# Side-chain swaps in a minibinder against limonene-1,2-epoxide hydrolase

The target was limonene-1,2-epoxide hydrolase from Pseudomonadota.

Target sequence: MALEQERFILDMLAAWGDGRDGSRPDIERIMATFADDAIWQLWVPGGPVIRGRDALRREIERQMSYVTHNRCTTRHIVSSERVVMTERDDYCVNNGVPMPHSMVAVYELDERGLICAWREYLDTADLAKKKGVPLEQVGGPNAGSTSTH

Starting binder sequence: SVEKEAKKVVSQSSLTVNLLKDTIAEGDTPRVREDIEMILDVLRERLAKLQSLYKNHPGLDPKLRAQLKKMIKIAKQAIKDAEEVLANR

Every structure and every effect on binding described here was predicted by computation, and none was measured.

1. The swap L15->E, in helix 1 of the starting binder, was predicted to impair binding severely. The leucine had rested against the target's V97, whereas the glutamate mutant could not be placed reliably on the target. A carboxylate is costly to strip of water, and a valine offers it nothing in return, which probably accounted for the loss. The starting design remained the parent, the best design so far and the basis for the next mutant.

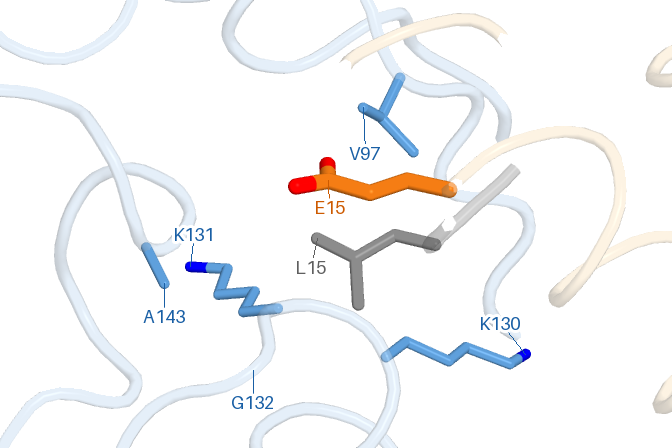
L15->E beside target residues V97, K130 and K131, with the old side chain in gray, the new one in orange and the target's residues in blue. In every panel, a dashed line is a polar contact in that particular model; only those that persist from model to model count as bonds in the text.

2. In helix 2, M38->L left predicted binding about the same. Leucine lay against the target's Y91 as methionine had, suggesting that a nonpolar side chain of similar size could serve this ring equally well. Elsewhere, binder D22 lost its salt bridge to target K129, and binder E45 came near the like-charged target D21. The swap was not kept.

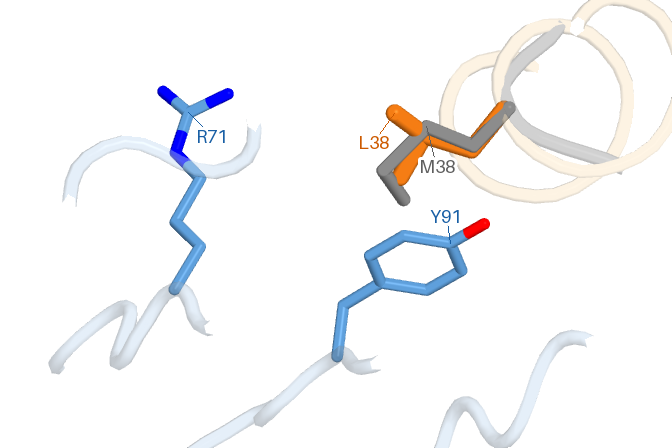
M38->L with the target's R71 and Y91.

3. Q12->Y, in helix 1, was predicted to impair binding. Glutamine had done two jobs, hydrogen bonding to the backbone of target N95 and leaning on target V97. No dependable bound arrangement emerged for the mutant, but a rigid aromatic ring would plausibly struggle to put its polar group where the flexible amide had been. The parent kept Q12.

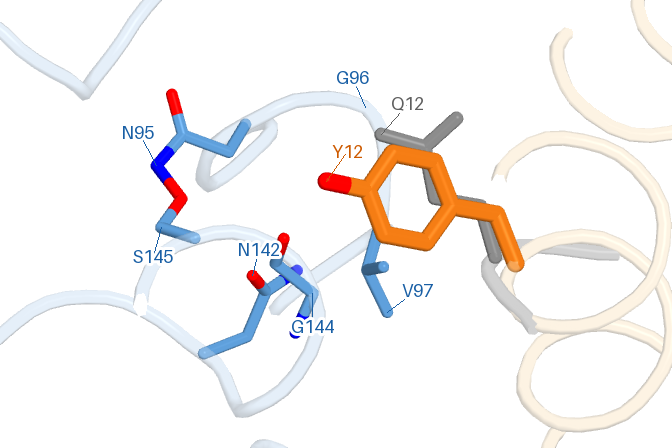
Q12->Y near target residues N95, G96 and V97.

4. The helix 2 swap E34->N made no appreciable difference to predicted binding. Glutamate had formed a salt bridge with the target's R71, while the shorter, neutral asparagine found no lasting partner. Binder R31 also lost its hydrogen bond to target S102. Neither link seemed to contribute much, as is common for polar contacts that compete with water, and the parent was unchanged.

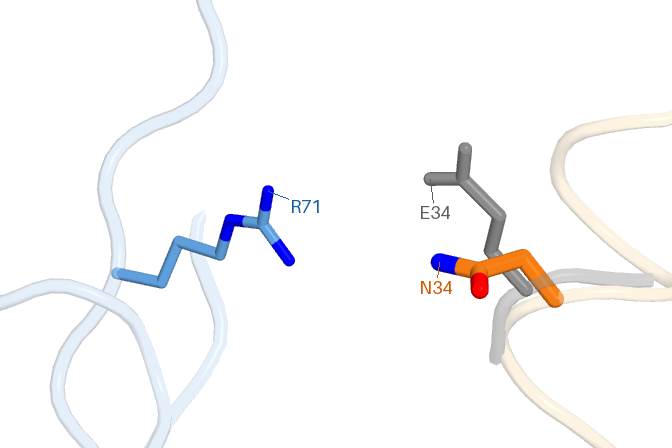
E34->N alongside the target's R71.

5. With M38->W in helix 2, the prediction was impaired binding. Methionine had fitted against target Y91, but the tryptophan mutant's position on the target was uncertain. Two aromatic rings can pair well when they have room to align, and the broad indole may have been too bulky to do so here. Methionine stayed.

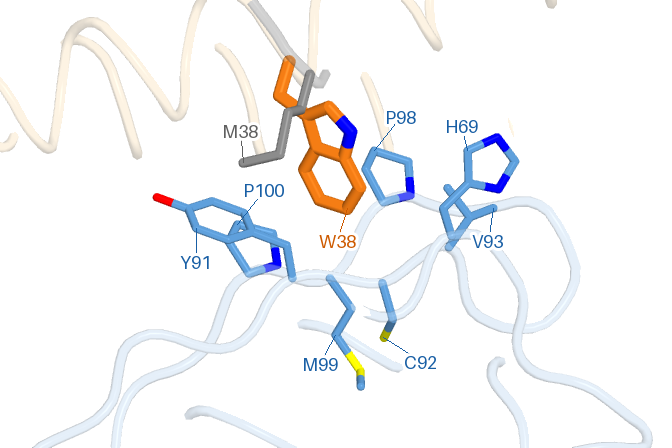
M38->W among target residues Y91, V93, P98 and P100.

6. T16->Y, in helix 1, was predicted to impair binding greatly. The small threonine had sat against the target's P98, and with tyrosine no trustworthy complex was obtained. Binder L19, I39 and V42 also touched that proline in the parent, so a large ring probably crowded an already well-filled spot. The mutant was set aside.

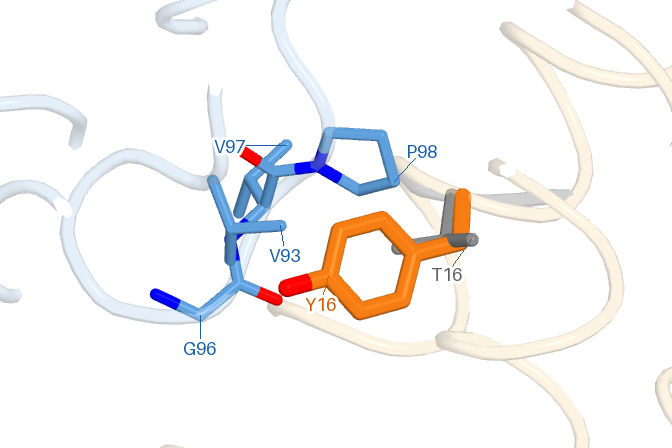
T16->Y laid onto the parent's pose, with target residues V93, G96, V97 and P98.

7. Impaired binding was the prediction for L15->S in helix 1. Leucine had covered target V97, and the serine mutant had no well-defined binding position. Serine is small and uncharged, so the result suggested that giving up the nonpolar contact was costly even when no charge was added. Leucine was retained.

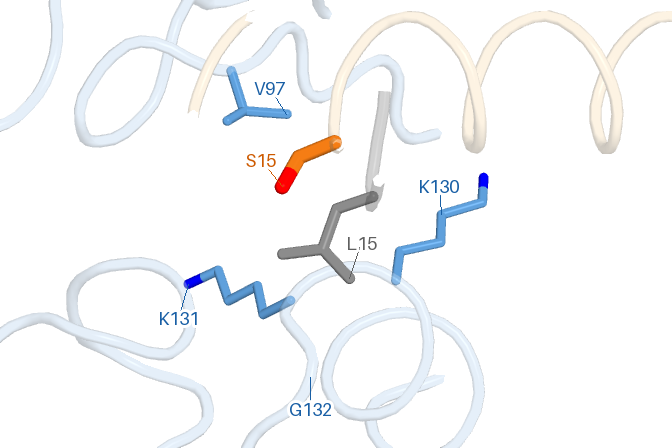
L15->S with the target's V97, K130, K131 and G132.

8. At the same position, L15->N was expected to impair binding sharply. Leucine's contact with target V97 again gave way to an uncertain complex. Asparagine is close to leucine in size but ends in a polar amide. Taken with glutamate and serine, it implied that this site needed hydrophobic surface and that volume alone would not do. The parent stood.

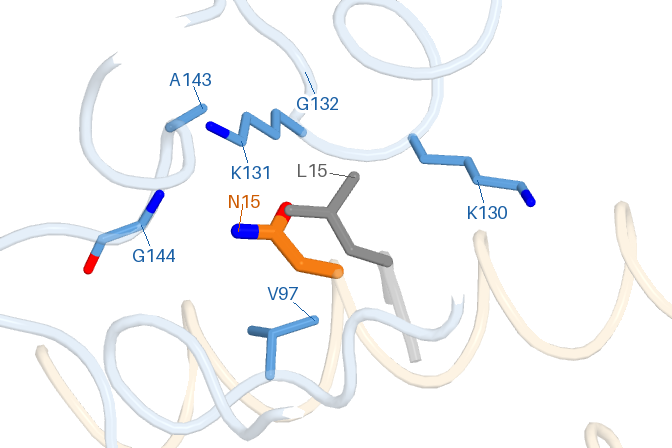
L15->N near target residues V97, K131, G132 and A143.

9. M38->I, in helix 2, was predicted to impair binding. The parent's methionine had met target Y91, while the mutant could not be positioned with any certainty. Isoleucine has the same atoms as the tolerated leucine, but it branches at the beta carbon, next to the backbone. Shape was therefore a likelier cause than hydrophobicity, and the swap was dropped.

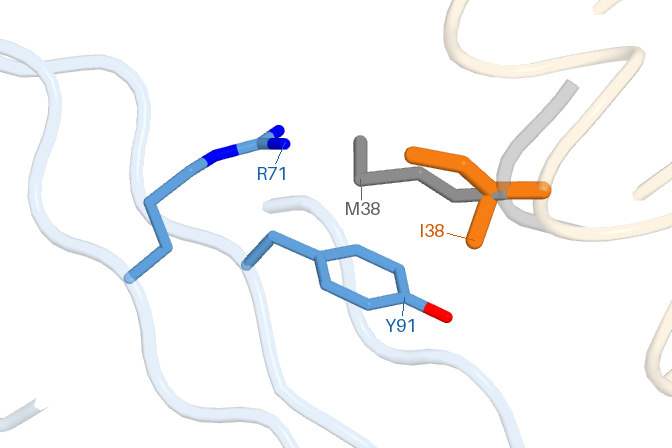
M38->I beside target residues R71 and Y91.

10. Predicted binding held steady with E34->D in helix 2. Aspartate, though one carbon shorter, preserved the salt bridge to target R71. Keeping this bridge and removing it with asparagine had given much the same result, so binder position 34 appeared to bear little of the load. The parent kept its glutamate.

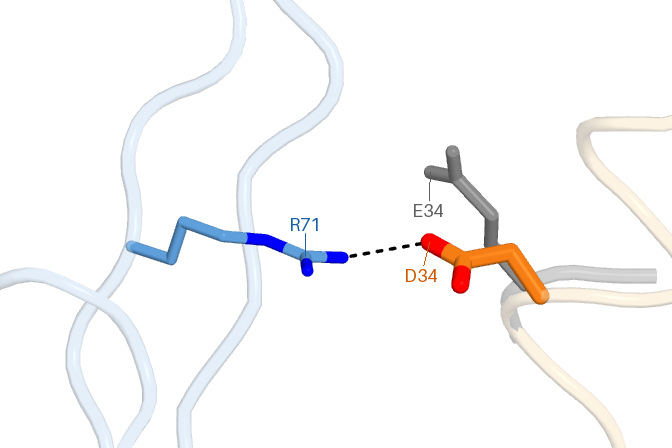
E34->D and the target's R71.

11. L19->E, in helix 1, was predicted to improve binding greatly. Leucine had touched the target's P98 and K130. Glutamate instead lay against target P100 and K130, and formed a salt bridge with the lysine. Binder L15 also reached target G132 and binder D35 paired with target R71, while binder R31 lost its hydrogen bond to target S102. The same chemical change had fared badly at position 15, but here the acid found a positive partner. The gain could have come from that pairing, from the altered seating of the helices, or from both. This mutant became the parent.

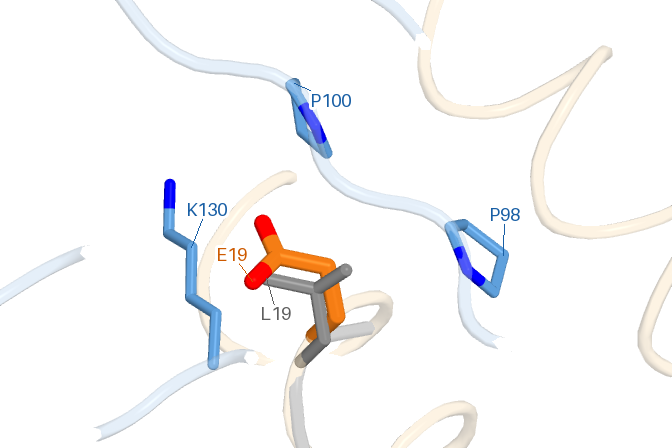
L19->E with target residues P98, P100 and K130.

12. On the new parent, the helix 2 swap D35->F was predicted to impair binding. Aspartate's salt bridge to target R71 was exchanged for ring contacts with target D89, Y91 and P100, and binder M38 additionally touched target G19 and R71. The wider contact apparently did not repay the loss of the charge pair, perhaps partly because the ring screened the acidic D89 from water. The binder kept D35.

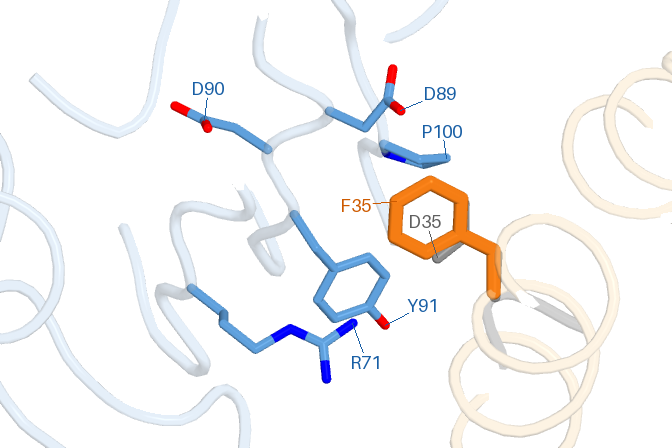
D35->F among the target's R71, D89, Y91 and P100.

13. R46->L, farther along helix 2, was predicted to improve binding. Arginine had donated a hydrogen bond to the backbone of target G96, whereas leucine only grazed that residue, so the contacts did not explain the gain. Possibly the bond had not been worth the cost of immobilizing and partly dehydrating a long, charged side chain. L46 was carried forward with E19 in the new parent.

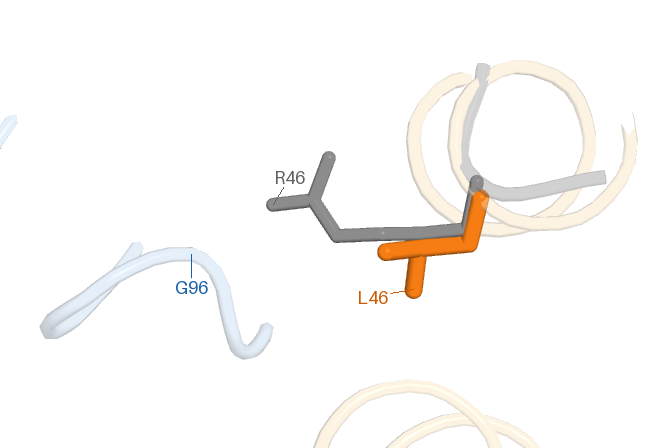
R46->L next to the target's G96.

14. For M38->V in helix 2, the prediction was severely impaired binding. Valine still touched target Y91, as methionine had, while binder L15 shifted from target G132 to K131. These modest changes did not by themselves account for so large a loss. Valine shares isoleucine's beta branch and is shorter, so it may have met the ring less snugly, and it is also less favorable in a helix than methionine or leucine. The swap was discarded.

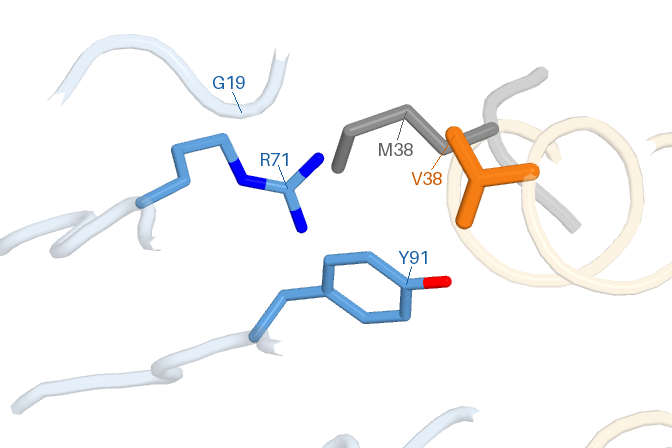
M38->V with target residues G19, R71 and Y91.

15. S11->R, in helix 1, left predicted binding essentially unchanged. Serine had made no persistent contact, and arginine reached across to hydrogen bond with the backbone of target K131 and G132. As may have happened at binder position 46, the price of ordering a flexible arginine could have offset its bonds. The parent retained serine.

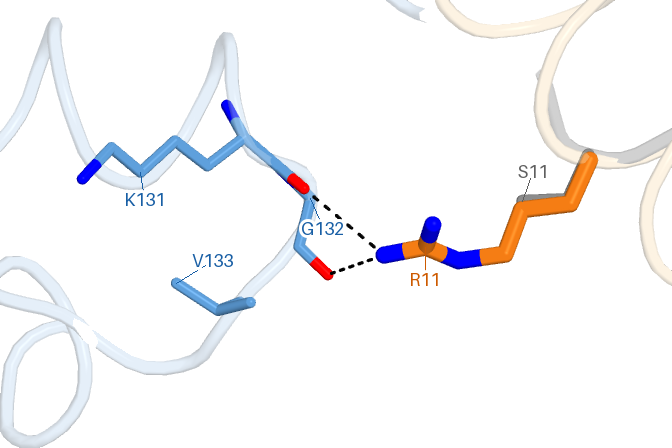
S11->R near the target's K131, G132 and V133.

16. The helix 1 swap E19->V was predicted to improve binding. Valine gave up the salt bridge but stayed against target P100 and K130, while binder L15 traded target G132 for K131 and N142. A negative charge was thus not required at position 19. Both glutamate and valine touched P100 where leucine had touched P98, which suggested that placement mattered more than charge. A compact nonpolar group may also have suited the proline ring and the lysine's hydrocarbon stem. This mutant became the parent.

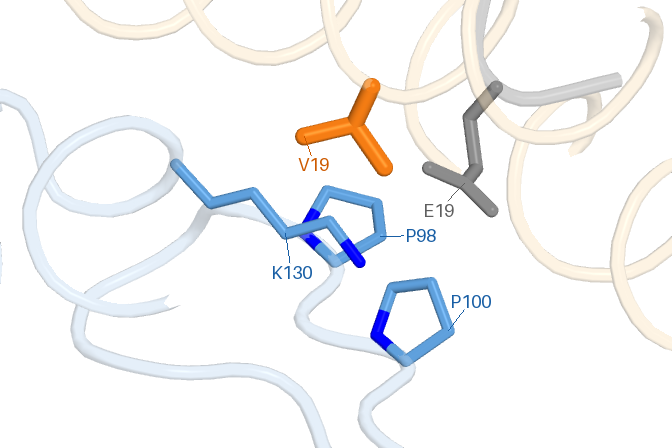
E19->V beside target residues P98, P100 and K130.

17. S11->Q, in helix 1, had little effect on predicted binding. In this parent the serine rested against target G144, while glutamine made no consistent contact. Together with the arginine mutant, this pointed to a tolerant position at the edge of the interface. The swap was not adopted.

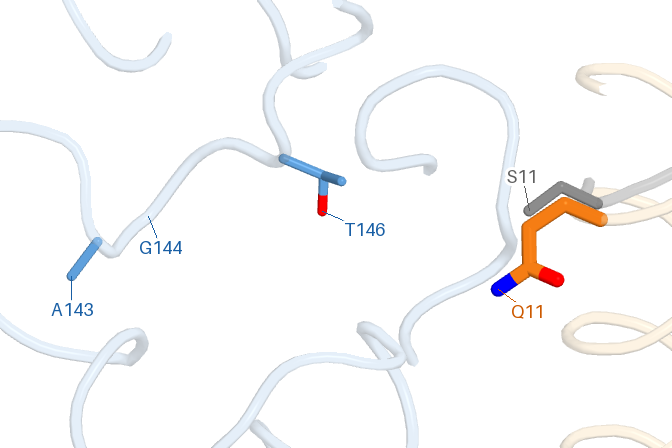
S11->Q with the target's A143, G144 and T146.

The best design overall was mutant 16, which differed from the start by L19->V and R46->L. It was predicted to bind far better than the starting design, and its interface was modelled with confidence.

Final binder sequence: SVEKEAKKVVSQSSLTVNVLKDTIAEGDTPRVREDIEMILDVLRELLAKLQSLYKNHPGLDPKLRAQLKKMIKIAKQAIKDAEEVLANR

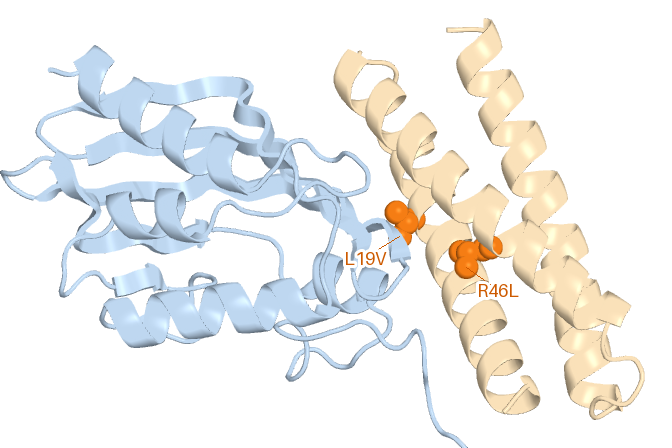
The whole final complex, with the target in pale blue, the binder in pale orange and the side chains changed by L19->V and R46->L as orange spheres.

The predictions favored a binder that covered the target's V97, P98, P100 and Y91 with closely fitting, mostly nonpolar side chains. On helix 1, that meant leucine at 15 against target V97, the small threonine at 16 against target P98, and glutamine at 12 to bond with the backbone of target N95. At binder position 19, facing target P100 and K130, valine did best, followed by glutamate, with leucine apparently well behind.

On helix 2, the predictions favored methionine or leucine at 38 against target Y91, aspartate over phenylalanine at 35 opposite target R71, and leucine over arginine at 46. Binder I39 and V42 lay against target P98, and binder R31 paired with target D89 despite sitting near the like-charged target R75, but these positions were never varied. Binder positions 11 and 34 tolerated the polar swaps tried.

The changes to avoid were polar residues at binder position 15, large aromatics at 12, 16, 35 and 38, and beta-branched residues at 38. Extra contacts or hydrogen bonds did not reliably improve predicted binding, and the match of a side chain's shape and polarity to its own patch of the target appeared to be the better guide.